Interviewer: What is the target, and where does the binder sit?

Designer: It is a bacterial polymerase nucleotidyl transferase domain-containing protein. The binder, an antibody Fv, covers a largely helical patch of acidic and hydrophobic residues, with adjoining loops and a strand. All structures and outcomes here are computed, not measured.

Interviewer: Numbering runs sequentially along each chain.

The target is: MMLREQQKVNLKIILTERLKISYSEIAEFCQRWNITELALFGSVLREDFHPNSDIDILVVYDSSCQLTLSKLLDMQEELEIKFGRAVDLVEKAMIKNPYRLANILNTYQVIYAKQ

The starting design is: VH: EVQLVQSGAEVKKPGESLKISCKGSGYTSTIRSIGWVRQMPGKGLEWMGYIRLQINLARYSEKFKVQVTISADKSISTAYLQWSSLKASDTAMYYCARFYRSYYSEVYLDVWGQGTLVTVSS VL: DIVMTQTPLSLSVTPGQPASISCRSSQSLLFGDGENILHWYLQKPGQSPQLLIYEASNRFSGVPDRFSGSGSGTDFTLKISRVEAEDVGVYYCMQLNLRSVTFGQGTKVEIK

A model of the two together, with the target as the first chain:
Amino acid sequence: MMLREQQKVNLKIILTERLKISYSEIAEFCQRWNITELALFGSVLREDFHPNSDIDILVVYDSSCQLTLSKLLDMQEELEIKFGRAVDLVEKAMIKNPYRLANILNTYQVIYAKQ
Amino acid sequence: EVQLVQSGAEVKKPGESLKISCKGSGYTSTIRSIGWVRQMPGKGLEWMGYIRLQINLARYSEKFKVQVTISADKSISTAYLQWSSLKASDTAMYYCARFYRSYYSEVYLDVWGQGTLVTVSS
Amino acid sequence: DIVMTQTPLSLSVTPGQPASISCRSSQSLLFGDGENILHWYLQKPGQSPQLLIYEASNRFSGVPDRFSGSGSGTDFTLKISRVEAEDVGVYYCMQLNLRSVTFGQGTKVEIK
């Protein structure tokens, strides 16, 4: 099955106009929550994004730290507060459907990666 | 001590609007999210959705997202459930409940309101 | 969406006898390699639901030790070692994750 490329919007515009957040704020969030990689996917990267669209975010959590549902809910809440809109937070290792994972990884945009 | 107190029972006719409330008291800083649960007469519990009070951001189960509006006023620690046009099938008991979350563990519904009975009949 | 299936839907129990309620989910409720996010509630006649068991097996504060929960993944059980009159009501399992909250259909427990 061929994964279709989506029409993409410039990442700088996405961060400044759609999310109203800086790279340094994203890095601070990731460092505080033990996130080693954070990426956007879904409609936030496309021209069909609108005021009621959710923000789809993929994170990779540090495998040496314990992740709990409570932590994921707190991360999601903090991002929703910062963006003023719904956030659908997904942790990469917890995606069970390999076709969904492959589609996300072929269309996503990494914003933060720990060195 | 946290408590959730809901507004009183309502008797309405089809087509009327309604807004019911769920007010927190006690240590209200611990009330970050409130969920709504429907129980139709003689039936089980159904999740409707929840709201994050701080930013008035609601999330709905698929079944309910076009049927009701969930809102909040964080200044008085109150969540609302609202219909623009009631149907007889909206006759039910409606509960609110707090999500308990600790930094280290557990996520569950620990504090429940007493319920608001909504009766919609011609 | 996760489907939660309880069996039986109704129990009629002689006082002092044990009761057992099963809850099955369409997907594993184990979060990572940690806890199962599965809770049990009791709704007594005319009352709001109250939490009995959280994370499959932990009794909530004030819950008598005749209540116990067990299971992992997709299959869970609530047991009452000796049913008392105050245990009458409807028992619900509930799952919670980032995307949804789902209740089982409920199991009505009555005294015969």
């Amino acid at each position: 099955m061929m994964l279709r490329e989506q029409q993409k919007v410039n990442l700088k515009i996405i961060l400044t106009e759609r999310l109203k957040i800086s790279y340094s704020e994203i890095a601070e969030f990731c460092q505080r929550w033990n996130i080693t990689e954070l990426a956007l996917f879904g409609s936030v990267l496309r021209e069909d994004f609108h005021p009621n669209s959710d923000i789809d975010i993929l994170v990779v959590y540090d495998s040496s730290c314990q992740l709990t549902l409570s932590k994921l809910l707190d991360m999601q809440e903090e991002l929703e507060i910062k963006f003023g809109r719904a956030v659908d937070l997904v942790e990469k290792a917890m995606i069970k459907n390999p076709y969904r994972l492959a589609n996300i990884l072929n269309t996503y945009q990494v914003i933060y990666a720990k060195q | 001590e946290v408590q959730l107190v809901q507004s009183g029972a309502e008797v309405k006719k089809p087509g009327e609007s309604l807004k019911i409330s769920c007010k927190g008291s006690g240590y209200t800083s611990t009330i970050r999210s409130i969920g709504w649960v429907r129980q139709m007469p003689g039936k089980g519990l159904e999740w409707m959705g929840y709201i994050r009070l701080q930013i008035n951001l609601a999330r709905y189960s698929e079944k309910f997202k076009v049927q009701v509006t969930i809102s909040a006023d964080k200044s008085i620690s109150t969540a609302y459930l609202q219909w623009s046009s009631l149907k007889a099938s909206d006759t039910a008991m409606y509960y609110c409940a707090r999500f308990y979350r600790s930094y280290y563990s557990e996520v569950y519904l620990d504090v429940w309101g007493q319920g608001t009975l909504v009766t919609v009949s011609s | 969406d996760i489907v939660m299936t309880q069996t039986p839907l109704s129990l009629s129990v002689t006082p002092g006898q044990p009761a057992s309620i099963s809850c099955r989910s369409s997907q594993s409720l184990l979060f990572g390699d940690g806890e199962n996010i599965l809770h049990w509630y009791l709704q007594k006649p005319g009352q709001s639901p109250q939490l009995l068991i959280y994370e499959a097996s932990n009794r909530f504060s004030g819950v008598p030790d005749r209540f116990s929960g067990s299971g992992s993944g997709t299959d869970f059980t609530l047991k009452i070692s000796r049913v008392e009159a105050e245990d009458v009501g409807v028992y619900y399992c509930m799952q919670l994750n980032l995307r949804s909250v789902t209740f089982g259909q409920g199991t009505k427990v009555e005294i015969k």

Following heavy-chain Tyr104Glu, how does binding compare with the start?

Designer: The tyrosine only grazes target Thr68. The design is predicted to bind better and becomes the running best. The glutamate makes no lasting contact, so contacts don't explain the gain.

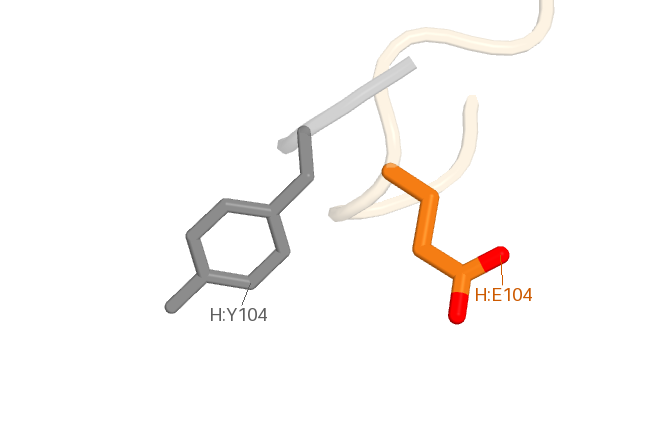
Heavy-chain Tyr104Glu, with the old side chain gray and the new orange; target residues, blue in other close-ups, are too distant to draw. These views use one predicted model apiece and draw its polar contacts as dashes; only those that persist from model to model count as bonds in the text.

Interviewer: Does light-chain Leu96Trp help, hurt or do neither?

Designer: The leucine brushes target Leu69 and Leu73. The mutation is predicted to hurt and is dropped. Tryptophan rests against target Leu73, but its bulk may disturb the surrounding fit.

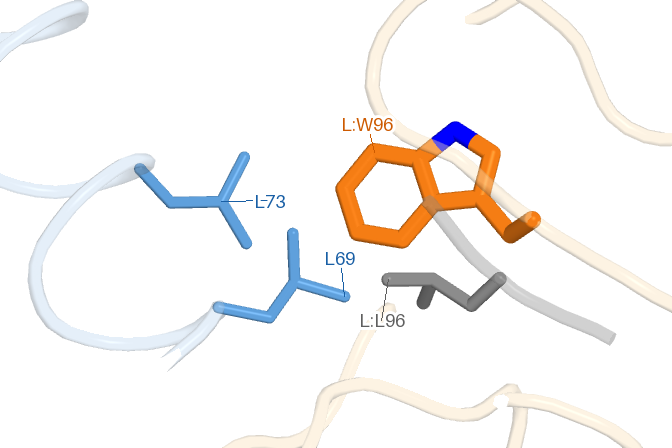
Light-chain Leu96Trp with target Leu69 and Leu73.

Interviewer: What does heavy-chain Ile55Met/Arg101Gln do to binding?

Designer: The isoleucine lies against target Glu80 and Ile81; the arginine touches target Leu73 and forms salt bridges with Asp74 and Glu77. Predicted binding is about unchanged, so neither is kept. Methionine also reaches target Gly84, and glutamine hydrogen-bonds to target Ser70 and Asp74. These contacts may offset the lost salt bridges, including one from heavy-chain Arg52 to target Glu77.

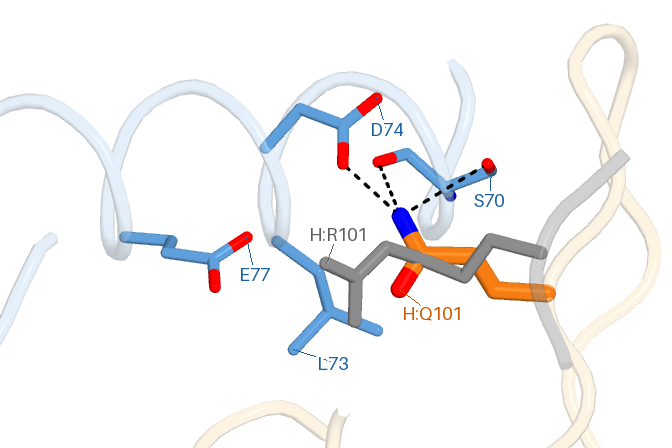
Heavy-chain Arg101Gln with target Ser70, Leu73, Asp74 and Glu77.

Interviewer: Does heavy-chain Arg32Lys/Val107Thr bring stronger binding?

Designer: The arginine pairs with target Asp74 and Glu77, and the valine sits against target Ser70 and Leu73. No, predicted binding weakens, and the running best stays. Lysine holds no steady contact, and the more polar threonine keeps only target Leu73. Either loss could be responsible.

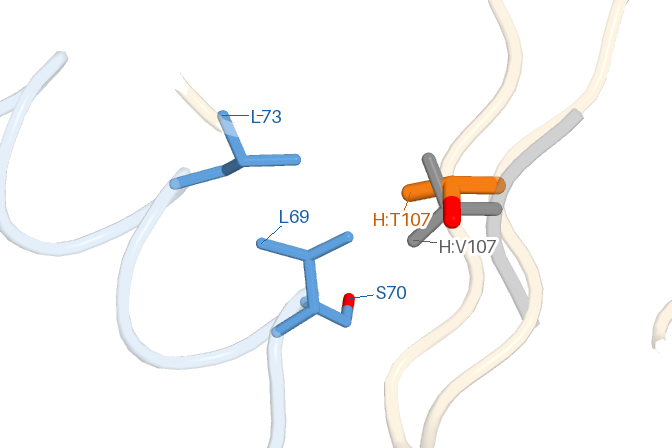
Heavy-chain Val107Thr with target Leu69, Ser70 and Leu73.

Interviewer: Is binding enhanced by heavy-chain Gln54Glu/Val107Glu?

Designer: The glutamine touches target Ile81, and the valine target Ser70 and Leu73. No, predicted binding is greatly diminished, and both are discarded. The complex cannot be modelled reliably, so new contacts are unknown. Negative charges may be poorly tolerated beside hydrophobic residues on an already acidic surface.

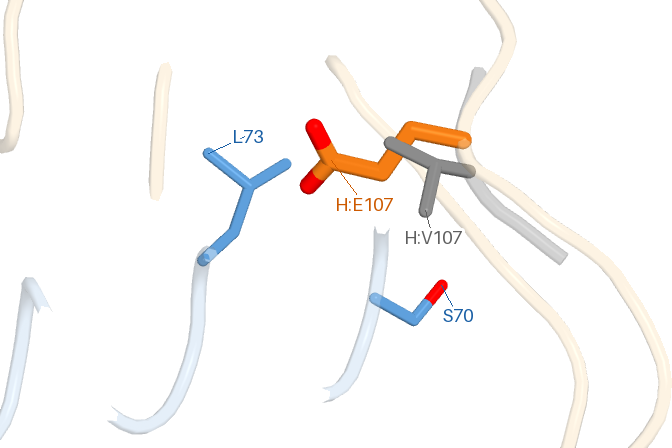
Heavy-chain Val107Glu with target Ser70 and Leu73.

Interviewer: How does heavy-chain Ser105His/light-chain Phe31Met compare with the running best?

Designer: The serine meets target Thr68, while the phenylalanine nestles among target Leu67, Thr68, Leu69, Leu72 and Met94. The design is predicted to bind far worse and is set aside. Its placement on the target is uncertain. Losing the well-enclosed ring is a plausible cause, but the larger histidine could also interfere.

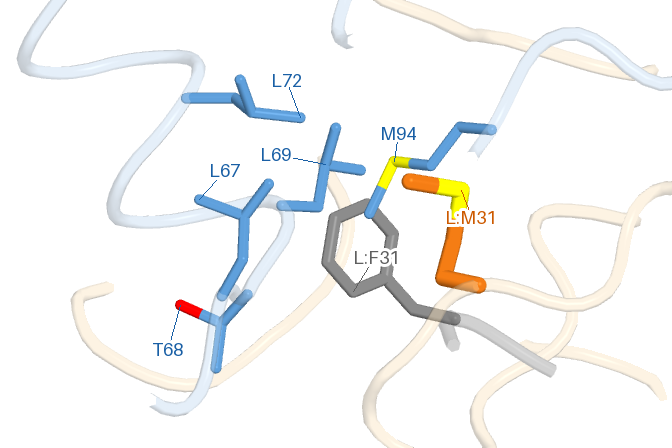
Light-chain Phe31Met with target Leu67, Thr68, Leu69, Leu72 and Met94.

Interviewer: How would you rate heavy-chain Arg52Asn?

Designer: The arginine forms salt bridges with target Glu77 and Glu80. The prediction is neutral, so the running best stands. Asparagine only skims target Glu77, suggesting those bridges bring little net benefit, perhaps because pairing charges means stripping water from them.

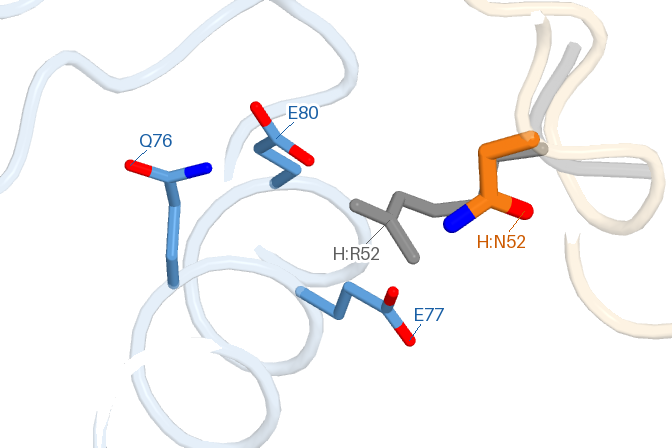
Heavy-chain Arg52Asn with target Gln76, Glu77 and Glu80.

Interviewer: What consequence does heavy-chain Glu106Met have?

Designer: The glutamate scarcely reaches target Ser70. Predicted binding becomes weaker, so glutamate stays. Methionine finds no stable partner, and although heavy-chain Arg52 gains packing against target Glu80, the contacts leave the decline unexplained.

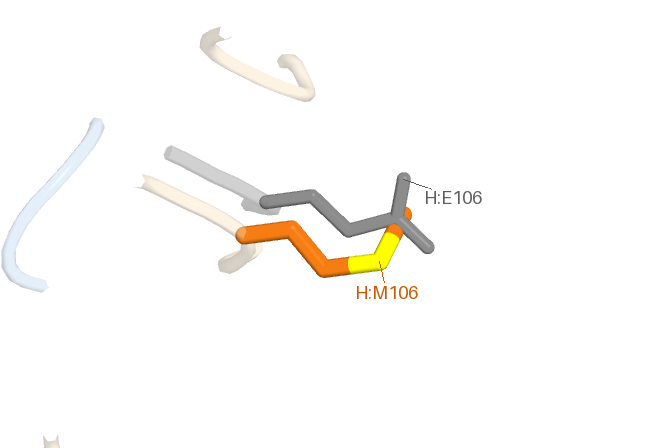
Heavy-chain Glu106Met, with no target residue near enough to draw.

Interviewer: Does heavy-chain Arg52Asn/Phe99Ile strengthen binding?

Designer: The arginine bridges to target Glu77 and Glu80; the phenylalanine has no consistent target contact. Yes, stronger binding is predicted, and both mutations are carried forward. Asparagine hydrogen-bonds to target Glu77, while isoleucine makes no steady contact. Since the asparagine alone is neutral, the isoleucine seems to matter in this pairing, possibly by altering how its loop sits.

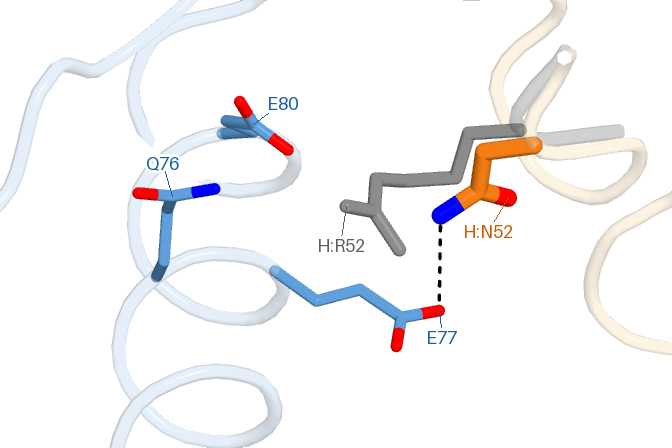
Heavy-chain Arg52Asn with target Gln76, Glu77 and Glu80.

Interviewer: Does heavy-chain Gln54His/Ile55Phe enhance binding?

Designer: The glutamine now has no steady contact, and the isoleucine leans on target Glu80 and Ile81. No, predicted binding falls sharply, and neither is kept. Histidine finds no partner, and phenylalanine retains only target Ile81. New hydrogen bonds from heavy-chain Arg101 and light-chain Arg99 don't compensate. The rings may fit poorly, though their effects cannot be separated.

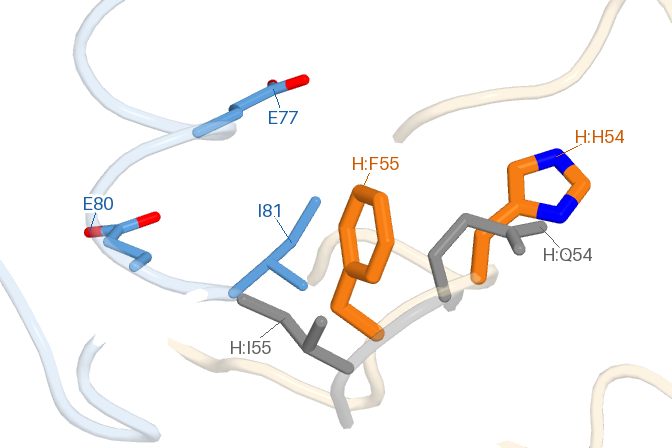
Heavy-chain Gln54His/Ile55Phe with target Glu77, Glu80 and Ile81.

Interviewer: After heavy-chain Asn52Phe, how does the binder compare?

Designer: The asparagine hydrogen-bonds to target Glu77. This design is predicted to bind far better and becomes the running best. The ring lies against target Glu77 and Ile81, probably covering nonpolar surface that asparagine and arginine leave open. Elsewhere, heavy-chain Gln54 regains target Ile81, heavy-chain Tyr103 meets target Lys71, and light-chain Glu35 hydrogen-bonds to the backbone of target Leu69.

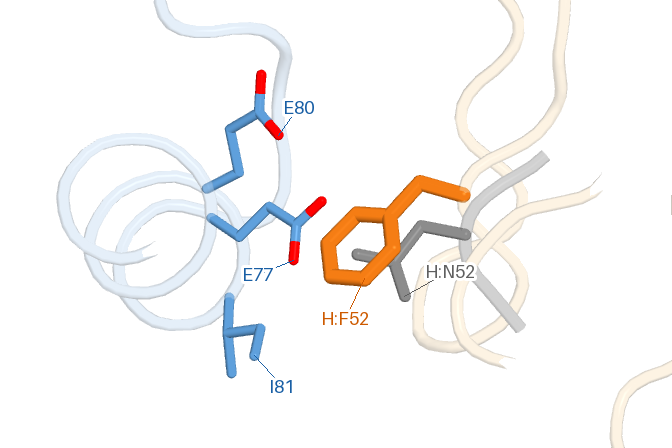
Heavy-chain Asn52Phe with target Glu77, Glu80 and Ile81.

Interviewer: Is heavy-chain Phe52Arg helpful, harmful or neutral?

Designer: The phenylalanine covers target Glu77 and Ile81. The mutation is predicted to hurt greatly, so the ring stays. Arginine restores salt bridges to target Glu77 and Glu80 but gives up Ile81, and heavy-chain Tyr103 and light-chain Glu35 also lose contacts. Hydrophobic packing appears to be worth more here than charge pairing.

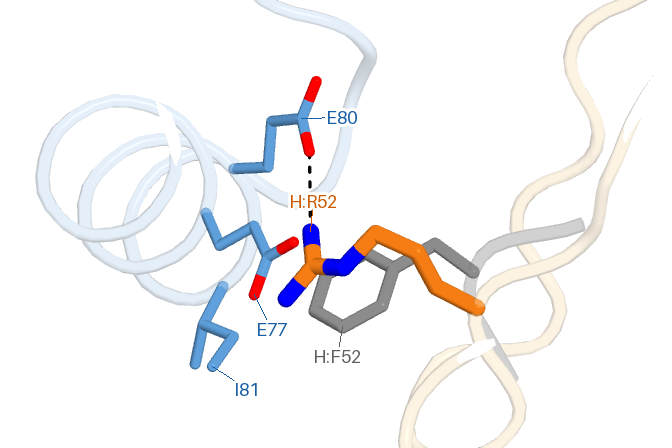
Heavy-chain Phe52Arg with target Glu77, Glu80 and Ile81.

Interviewer: What effect does heavy-chain Tyr103Phe have?

Designer: The tyrosine rests on target Trp33 and Lys71. Predicted binding is essentially unchanged, and tyrosine remains. Phenylalanine only brushes target Ser70 and Lys71, so the hydroxyl and closer packing seem dispensable.

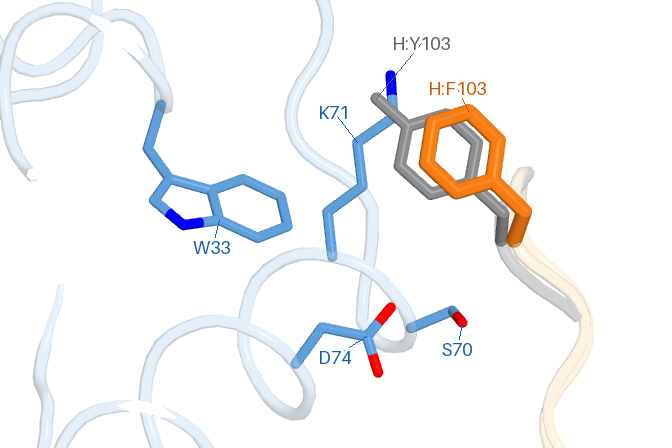
Heavy-chain Tyr103Phe with target Trp33, Ser70, Lys71 and Asp74.

Interviewer: Does heavy-chain Tyr103Thr give stronger binding?

Designer: Again, the tyrosine contacts target Trp33 and Lys71. No, predicted binding roughly matches the running best, which stands. Threonine just grazes target Ser70 and Lys71, implying that even the ring contributes little.

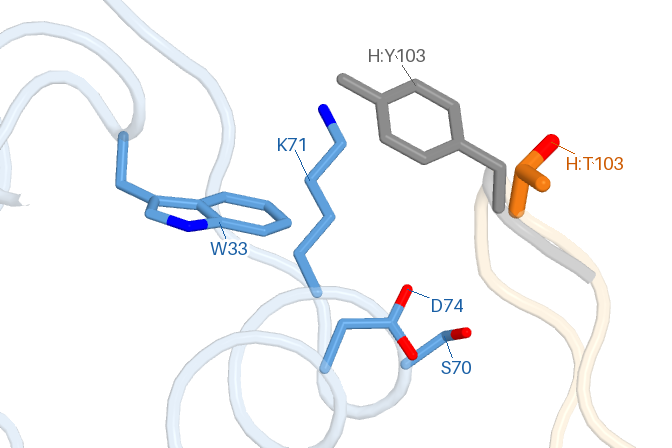
Heavy-chain Tyr103Thr with target Trp33, Ser70, Lys71 and Asp74.

Interviewer: Is binding enhanced by heavy-chain Arg32Asn?

Designer: The arginine forms salt bridges with target Asp74 and Glu77. No, predicted binding is essentially unaltered, and arginine is retained. Asparagine hydrogen-bonds to target Glu77, which may be enough without a positive charge.

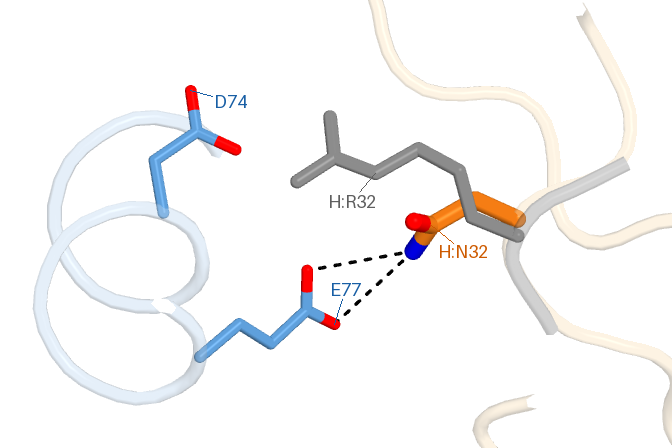
Heavy-chain Arg32Asn with target Asp74 and Glu77.

Interviewer: Which design ranks best overall?

Designer: Heavy-chain Arg52Phe/Phe99Ile/Tyr104Glu, with the light chain unchanged. Its interface is confidently modelled, and it is predicted to bind far better than the start.

Its sequence is: VH: EVQLVQSGAEVKKPGESLKISCKGSGYTSTIRSIGWVRQMPGKGLEWMGYIFLQINLARYSEKFKVQVTISADKSISTAYLQWSSLKASDTAMYYCARIYRSYESEVYLDVWGQGTLVTVSS VL: DIVMTQTPLSLSVTPGQPASISCRSSQSLLFGDGENILHWYLQKPGQSPQLLIYEASNRFSGVPDRFSGSGSGTDFTLKISRVEAEDVGVYYCMQLNLRSVTFGQGTKVEIK

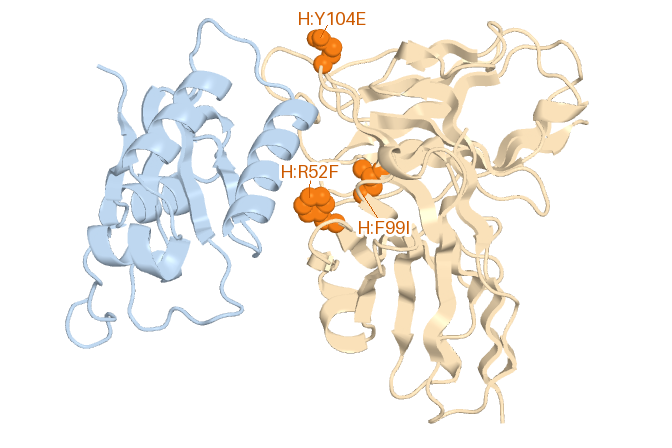
The whole final complex, with the target pale blue, the binder pale orange and side chains that differ from the start as orange spheres.

Interviewer: What does this target want from a binder?

Designer: The predictions most clearly favor phenylalanine at heavy-chain 52, against target Glu77 and Ile81. They also favor heavy-chain Glu104 and, apparently, Ile99, for reasons the contacts don't reveal.

The favored design keeps hydrophobic side chains across the site: light-chain Phe31 among target Leu67, Leu69, Leu72 and Met94, heavy-chain Val107 on target Leu73, and heavy-chain Ile55 on target Ile81. Their individual importance is inferred, since each changes only alongside another mutation. Heavy-chain Arg32, Arg59 and Arg101 pair with target acids, though neutral hydrogen-bond donors look tolerable at 32 and, in a paired mutation, at 101. Heavy-chain 103 is forgiving.

The predictions argue against tryptophan at light-chain 96, methionine at heavy-chain 106, paired acids at heavy-chain 54 and 107, paired rings at heavy-chain 54 and 55, and heavy-chain Ser105His/light-chain Phe31Met. Even on this acidic site, they favor a well-placed hydrophobic side chain over extra salt bridges.